Nanobody design against an Agaricomycotina profilin

The starting design was a 125-residue nanobody that sat across the N-terminal and C-terminal helices of a fungal profilin, an actin-binding protein. All structures and outcomes here came from computation and may not reflect real binding.

Target: MSWQTYVDNNLVGSGKVSKAAIIGQSGGVWAASPGYNLSPAEQKAIVNAFTNPAETQANGVRLAGQKFFVLSVDVLTGQILGKKGADGCTIIKTKQAVLVTEYKAPIQHPESVPVVVSVADYLKSVNY

Starting nanobody: QVQLVESGGGLVQAGGSLRLACIASGRTRYIKIVAWFRQAPGKEREFVAAIRRKSGIAYYGESVKGRFTISRDNAKNTVYLQMNRLKPEDTAVYFCAAAIVVGYRFRKPESYNFWGQGTQVTVSS

Modelled complex:
């Protein structure tokens, strides 16, 4: 199973995620949906977002040039939820990577988050 | 780190029945949906049936609806395909597949993370 398969088939292919990337906590994009380009600065900010949750919530996160308001940062579970109007993002840290996902209306967090959690939980179970 | 093993294939005359089993081992608690696909020589894999592990909701391909029944025994990590009123066109290698997410495109082979080796079903005239 390639990293691109998790992005294309399990995340985007769920119908609950419009764009996704998997980035390594030590750097690098392991996979990304077509056209979803996280800049090196965005990648570094995403990996570091859990270190100071109050600062992250105050500043938001930028994904592919678009700013999302951060609703919550949960450092114990490694999850960030964000909003950009009716659209949103779910960012989940695993042992070695970070899953970066977006959804578009009419999808909302309750439909999208369980998909991202399912992939993240499996990856954690196999030490990624 | 999920292994799937099919059993129950064989040779049967048209009108007959077979029961396939798919036994899962390894990290099985992460499986959300199990499906059967089949592949005849020179053809692409065709969706046969799927079952959601938690709810037990089942789905069927149009060509097998009313003849095949999918079921699961979560305690044994086993999914069954009961195939009744078999026809020669049901002849194929039958593959068990499992996924960690129930996707919008769960009828497509690409949605599945784990695959068995397949079991041959041959239906003679």
């Amino acid at each position: 199973m390639s990293w691109q398969t998790y992005v294309d088939n399990n995340l985007v292919g769920s119908g609950k995620v419009s764009k996704a990337a998997i980035i390594g906590q030590s750097g690098g994009v392991w996979a990304a949906s077509p056209g979803y380009n996280l800049s090196p600065a965005e990648q570094k900010a995403i990996v570091n977002a859990f270190t100071n949750p109050a600062e992250t919530q105050a500043n938001g996160v930028r994904l592919a040039g678009q700013k999302f308001f951060v609703l919550s940062v949960d450092v114990l579970t490694g999850q960030i939820l964000g909003k950009k109007g009716a659209d949103g993002c779910t960012i989940i840290k695993t042992k070695q990577a970070v899953l970066v996902t977006e959804y578009k209306a009419p999808i909302q967090h309750p439909e999208s988050v369980p998909v991202v959690v399912s992939v993240a939980d499996y990856l954690k179970s196999v030490n990624y | 780190q999920v292994q799937l093993v099919e059993s129950g294939g064989g040779l049967v005359q048209a009108g007959g029945s077979l029961r396939l089993a798919c036994i899962a081992s390894g990290r099985t608690r992460y499986i959300k949906i199990v499906a059967w696909f089949r592949q005849a020589p020179g053809k692409e894999r065709e969706f046969v049936a799927a079952i959601r592990r938690k709810s037990g909701i089942a789905y069927y391909g149009e060509s097998v609806k009313g003849r095949f029944t999918i079921s699961r025994d979560n305690a044994k990590n086993t999914v069954y395909l009961q195939m009744n009123r078999l026809k020669p066109e049901d002849t194929a290698v039958y593959f068990c597949a499992a996924a960690i997410v129930v996707g919008y495109r769960f009828r497509k082979p690409e949605s599945y993370n784990f695959w068995g080796q397949g079991t041959q079903v041959t239906v003679s005239s």

Numbering is sequential along each chain, without an antibody scheme. The binder's CDR3 made most contacts, setting Ile100 against target Tyr6, Val119 and Tyr122 and hydrogen-bonding to the first helix. CDR1 lay beside target Asp121, Tyr122 and Ser125. Each candidate edited the binder and was compared with the baseline, the best design up to then.

Candidate 1. Ile100→Pro + Gly103→Leu + Tyr104→Phe changed CDR3. Ile100 had rested on target Tyr6, Val119 and Tyr122, while Gly103 grazed target Gly13 and Ser14 and Tyr104 formed backbone hydrogen bonds with them. This variant may well bind far less tightly than the baseline, and was dropped. No reliable pose emerged, perhaps because proline distorted the loop.

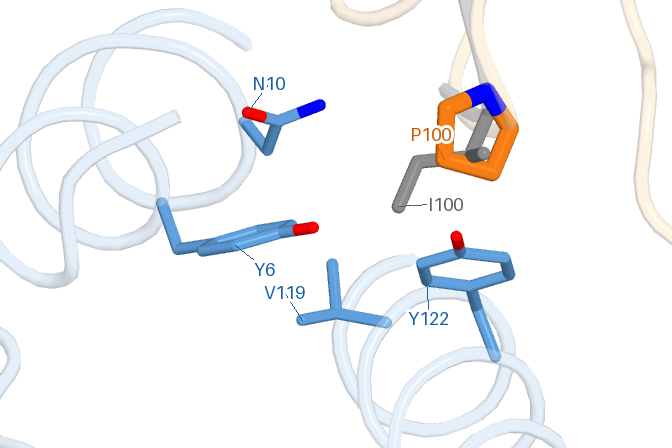
Ile100→Pro near target Tyr6, Val119 and Tyr122, with the old side chain gray, the new one orange and target residues blue. These views use one predicted model apiece and draw its polar contacts as dashes; the description keeps to bonds found in a majority of the models.

Candidate 2. Tyr104→Leu alone replaced the residue bonded through its backbone to target Gly13 and Ser14. The predicted hold was neither tighter nor looser, so the baseline stood. Leucine kept the Ser14 bond and touched target Gly15, suggesting that this backbone-mediated contact needed no aromatic ring.

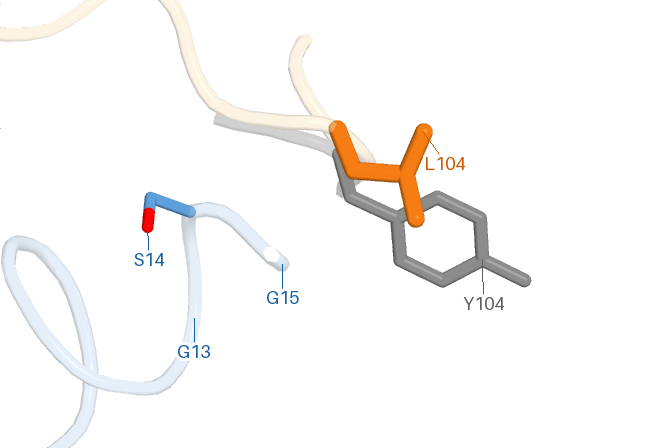
Tyr104→Leu beside target Gly13, Ser14 and Gly15.

Candidate 3. Ser111→Tyr + Tyr112→Trp + Asn113→Thr altered late CDR3. Ser111 had brushed target Asn10 and Tyr112 target Met1, while Asn113 touched Met1 and hydrogen-bonded to Asn10. For predicted binding, the set was very harmful and was discarded. The binder could not be placed with confidence, possibly because larger rings crowded the helix or threonine fell short of Asn10.

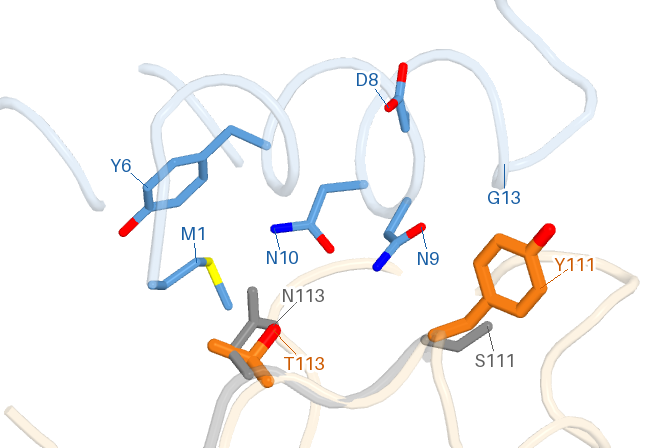
Asn113→Thr and Ser111→Tyr near target Met1, Asn9 and Asn10.

Candidate 4. Arg27→Lys + Tyr30→His changed CDR1, where Arg27 had hydrogen-bonded to the backbone of target Ser125 and Tyr30 lay against target Asp121, Tyr122 and Ser125. The modeled complex suggested tighter binding, and the pair entered the baseline. Both residues preserved those contacts, and His30 added a hydrogen bond to Ser125. Its compact, polar ring may have suited that hydroxyl, though the edits were not tested separately.

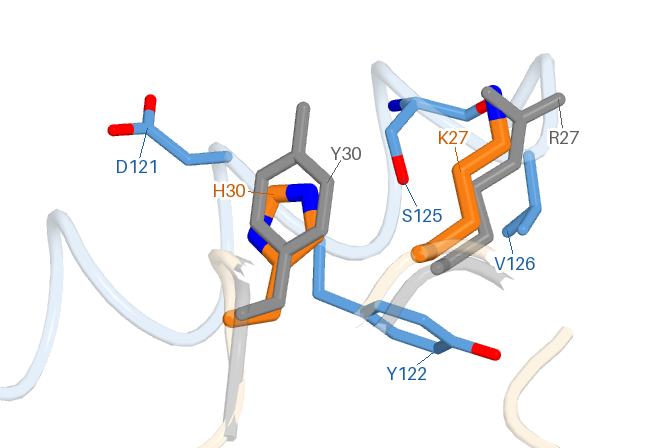
Tyr30→His and Arg27→Lys beside target Asp121, Tyr122 and Ser125.

Candidate 5. Arg52→Glu + Gly103→Thr + Asn113→Gln spanned CDR2 and CDR3. Arg52 had no lasting target contact, Gly103 skimmed target Gly13 and Ser14, and Asn113 met target Met1 and Asn10. The variant was expected to bind more strongly and became the baseline. Thr103 hydrogen-bonded to the backbone of target Asn9 and Gly13, and the longer Gln113 kept the Asn10 bond while reaching target Tyr6 and Tyr122. Binder Arg105 and Ser111 gained bonds to Asn9, and Glu52 stayed clear of the target. This polar network probably outweighed the contacts CDR1 lost with target Ser125.

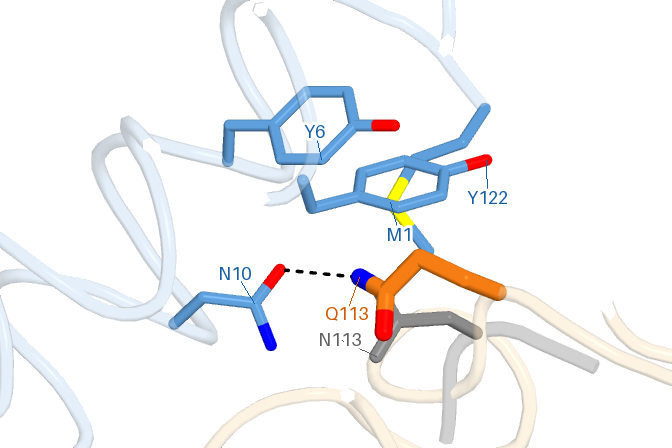
Asn113→Gln among target Met1, Tyr6, Asn10 and Tyr122.

Candidate 6. Ala99→Gly removed a methyl group from a CDR3 residue with no persistent target contact. Predicted binding went up, and the edit was kept. Gly99 made no such contact either, so contacts did not explain the gain. Extra backbone freedom may have helped neighboring Ile100 settle.

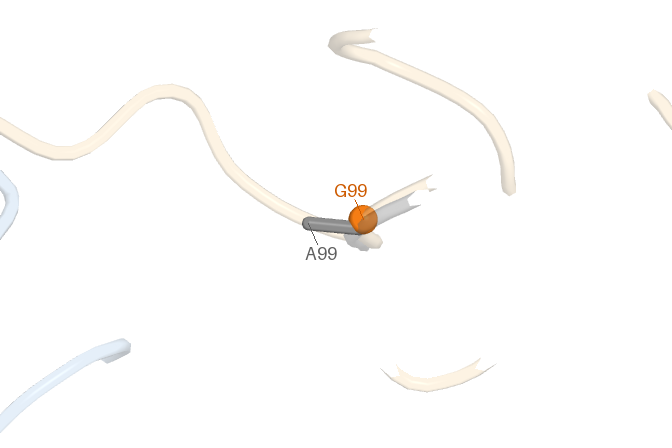
Ala99→Gly, with no target residue close enough to be drawn.

Candidate 7. Lys32→Tyr + Tyr104→Arg + Tyr112→Gly + Phe114→Leu changed CDR1 and CDR3. Lys32 and Tyr112 had grazed target Ser118 and Met1 respectively, Tyr104 bonded to target Gly13, and Phe114 leaned on target Tyr122. This variant may well bind far less tightly, and was set aside. The binder adopted another pose, with Tyr32 against target Lys83, Lys84 and Gly85 and the edited CDR3 residues out of contact. Stripping aromatic residues from CDR3 may have undermined the original fit.

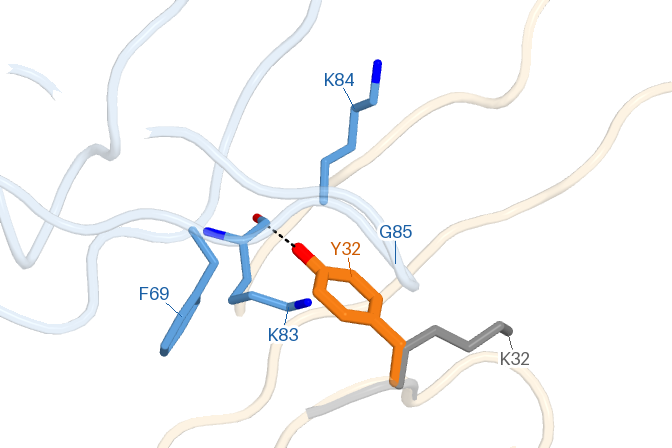
Lys32→Tyr near target Lys83, Lys84 and Gly85, with the old binder laid onto the variant's pose.

Candidate 8. Thr103→Gln lengthened the residue that hydrogen-bonded to the backbone of target Asn9 and Gly13. The predicted hold was much looser, so threonine stayed. Glutamine touched both residues without bonding to them, and binder Ser111 lost its backbone bond to target Asn10. The site apparently favored a hydroxyl held close to the main chain over a long, flexible amide.

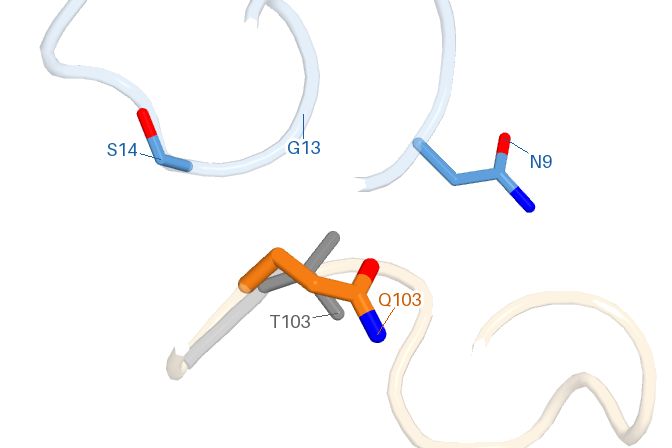
Thr103→Gln beside target Asn9, Gly13 and Ser14.

Candidate 9. Ile100→Ser + Val101→Thr + Arg105→Pro + Tyr112→Trp reworked CDR3. Ile100 had covered target Val119 and Tyr122, Val101 touched target Asn10, Arg105 lay on target Asp8 and bonded to Asn9, and Tyr112 brushed target Met1. For predicted binding, the combination was very harmful and was rejected. No dependable pose was found, plausibly because it gave up both hydrophobic surface and the arginine's hydrogen bond.

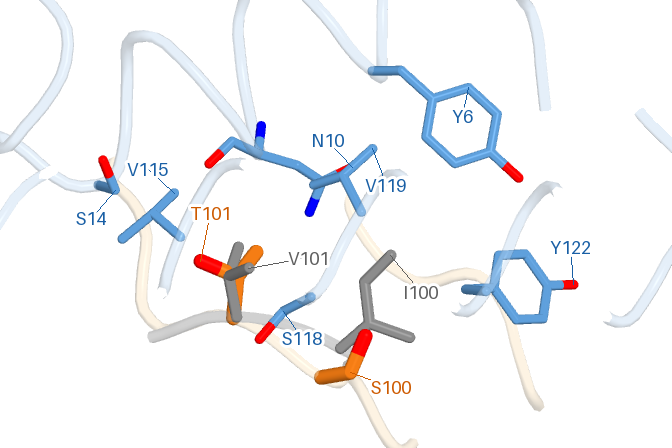
Ile100→Ser and Val101→Thr near target Asn10, Val119 and Tyr122, with the variant laid onto the baseline's pose.

Candidate 10. Lys27→Arg + Val102→Pro + Ser111→Gly + Gln113→Asn included two reversions. Lys27 and Val102 had lightly touched target Ser125 and Ser14 respectively. Ser111 had bonded to target Asn9 and Asn10, and Gln113 to Asn10 while touching target Met1, Tyr6 and Tyr122. The modeled complex suggested much looser binding, and the baseline stood. Arg27 bonded to Ser125 again, but Gly111 lost its bonds, Asn113 missed both tyrosines, and binder Thr103 and Arg105 let go of Asn9. Those losses probably dominated.

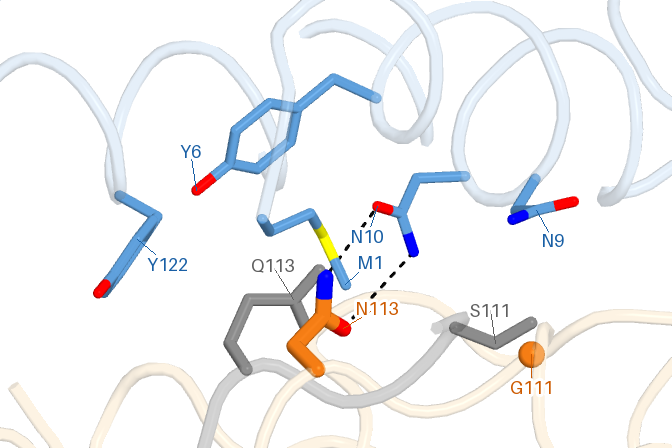
Gln113→Asn and Ser111→Gly near target Tyr6, Asn9, Asn10 and Tyr122.

Candidate 11. Glu110→Ser + Ser111→Thr changed CDR3 neighbors. Glu110 had skirted target Met1, Thr5 and Asn9, and Ser111 bonded to target Asn9 and Asn10. Binding was expected to be on par with the baseline, and neither edit was kept. Thr111 retained the backbone bond to Asn10 while Ser110 took over bonding to Asn9, apparently an even trade.

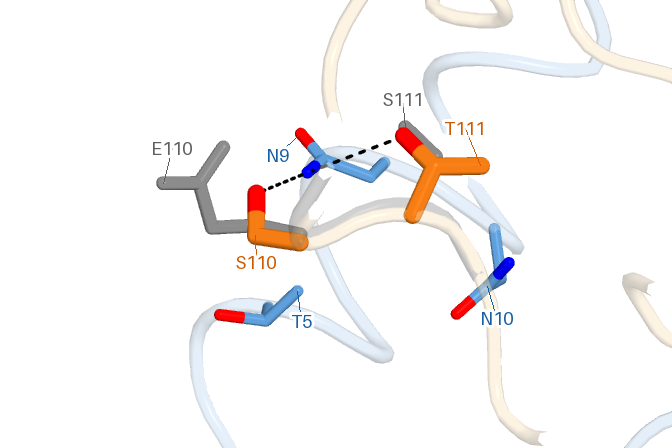
Ser111→Thr and Glu110→Ser beside target Thr5, Asn9 and Asn10.

Candidate 12. Ile100→Met + Val102→Thr + Ser111→Tyr + Phe114→Met ran along CDR3. Ile100 and Phe114 had both pressed on target Tyr122, Val102 grazed target Ser14, and Ser111 bonded to target Asn9 and Asn10. Predicted binding went sharply down, and the set was dropped. The pose was too uncertain to read. Flexible methionines may have fitted poorly, or Tyr111 may have been too bulky.

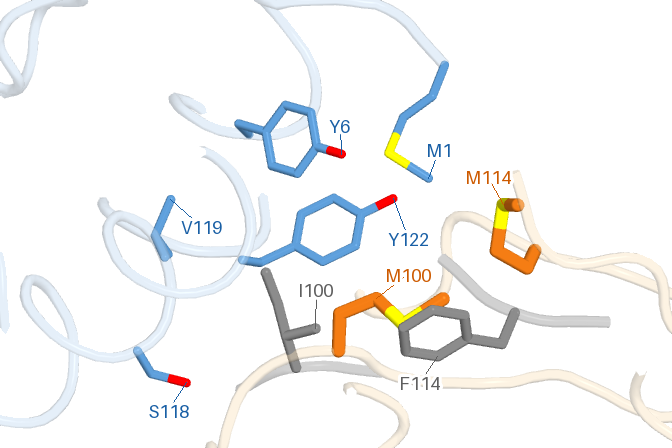
Ile100→Met and Phe114→Met near target Tyr6, Val119 and Tyr122.

Candidate 13. Ile57→Thr + Glu110→Gln + Gln113→Asn joined a CDR2 residue away from the target, a marginal contact with target Met1, Thr5 and Asn9, and the glutamine bridging target Asn10, Tyr6 and Tyr122. This variant may well bind far less tightly, and was not adopted. Gln110 gained a backbone bond to Asn9 and CDR1 regained target Ser125, but Asn113 missed the tyrosines and binder Thr103, Tyr104 and Arg105 lost bonds to the first helix. The resemblance to candidate 10 cast suspicion on the shorter residue at 113.

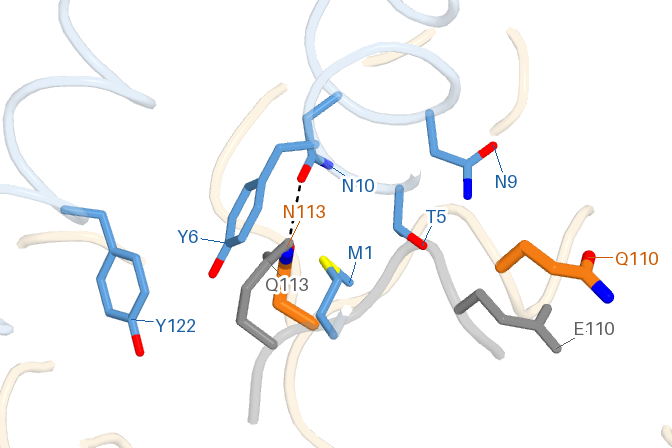
Gln113→Asn and Glu110→Gln near target Tyr6, Asn9, Asn10 and Tyr122.

Candidate 14. Lys27→Arg + Arg29→Ala + His30→Tyr + Gln113→Met mostly affected CDR1. Lys27 had brushed target Ser125, Arg29 had no regular partner, His30 lay on target Asp121 and Tyr122, and Gln113 bonded to target Asn10. The predicted hold was much looser, leaving the baseline unchanged. Tyr30 added contact with Ser125. Met113 matched glutamine's packing but lacked the Asn10 bond, and binder Ser111 lost its own. Length without polarity seemed insufficient, though the CDR1 edits may have contributed.

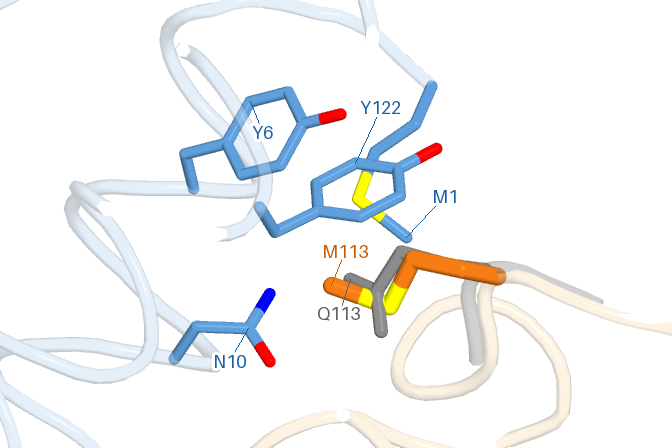
Gln113→Met among target Met1, Tyr6, Asn10 and Tyr122.

Candidate 15. Tyr104→Leu + Ser111→Asp replaced the residues bonded to target Gly13 and to target Asn9 and Asn10, respectively. For predicted binding, the pair was harmful and was left behind. Leu104 kept the Gly13 bond and Asp111 the Asn9 bond, but the Asn10 bond disappeared, as did binder Thr103's bonds to the helix. Since leucine alone had been neutral earlier, the charged aspartate was the likelier cause.

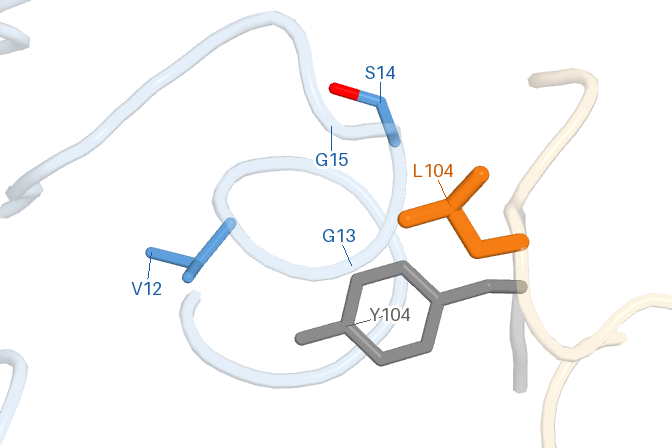
Tyr104→Leu beside target Val12, Gly13, Ser14 and Gly15.

Candidate 16. Ile100→Tyr + Ser111→Asp changed the residue seated on target Val119 and Tyr122 and the serine bonded to target Asn9 and Asn10. The modeled complex suggested far looser binding, and both edits were discarded. No trustworthy pose remained. Asp111 had allowed one in candidate 15, so tyrosine was probably too large for the space between the helices.

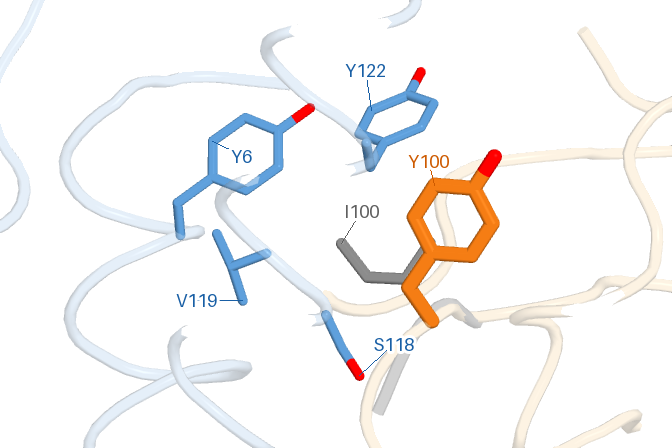
Ile100→Tyr near target Tyr6, Val119 and Tyr122, with the variant laid onto the baseline's pose.

Candidate 17. Ala58→Thr + Tyr104→Leu + Glu110→Gln + Tyr112→Phe changed CDR2 and CDR3. Ala58 had no stable target contact, Tyr104 bonded to target Gly13, and Glu110 and Tyr112 hovered near target Met1. The variant was expected to bind more strongly and became the baseline. Leu104 kept the backbone bond and touched target Ser14, and binder Arg105 reached Gly13, although Gln113 left target Tyr122. The other edited residues stayed peripheral, and these small shifts did not clearly explain the gain.

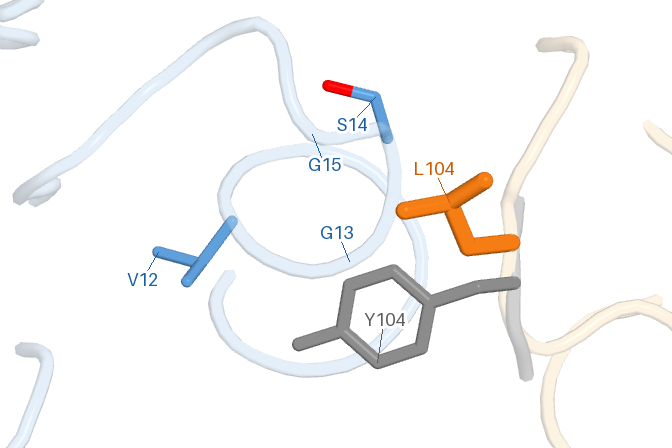
Tyr104→Leu next to target Val12, Gly13, Ser14 and Gly15.

Candidate 17 was the best design overall, carrying the edits of candidates 4, 5, 6 and 17. It had a confidently modeled interface and was predicted to bind far better than the start.

Final nanobody: QVQLVESGGGLVQAGGSLRLACIASGKTRHIKIVAWFRQAPGKEREFVAAIERKSGITYYGESVKGRFTISRDNAKNTVYLQMNRLKPEDTAVYFCAAGIVVTLRFRKPQSFQFWGQGTQVTVSS

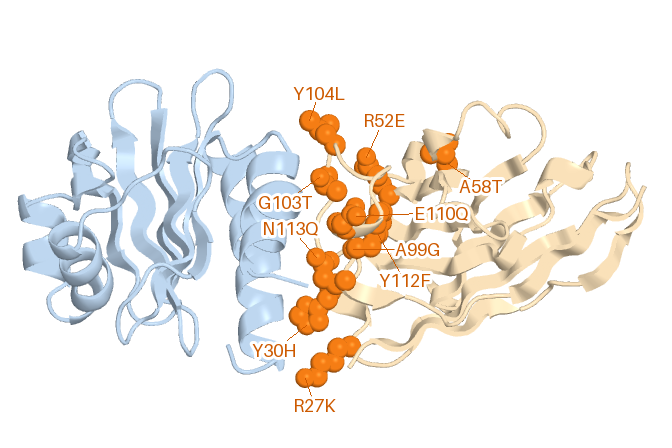
The whole final complex, with the target pale blue, the binder pale orange and side chains that differ from the start as orange spheres.

The predictions favored a hydrophobic core with a polar edge. Binder Ile100 sat on target Tyr6, Val119 and Tyr122, flanked by Val101 on target Asn10 and Val115 and by Phe114 on Tyr122. Along the target's first helix, they favored short hydroxyl side chains at binder 103 and 111, Arg105 beside target Asp8 and Asn9, and glutamine at 113, long enough to reach Tyr6 and polar enough to bond to Asn10. Position 104 bonded through its backbone and accepted leucine or tyrosine. Glycine was preferred at 99, and His30 suited target Ser125, although extra contact there never made up for losses along the first helix.

The predictions argued most directly against glutamine at 103. They also disfavored replacing Ile100 or Phe114, placing tyrosine, aspartate or glycine at 111, and making 113 shorter or nonpolar, though those edits were only ever tested alongside others.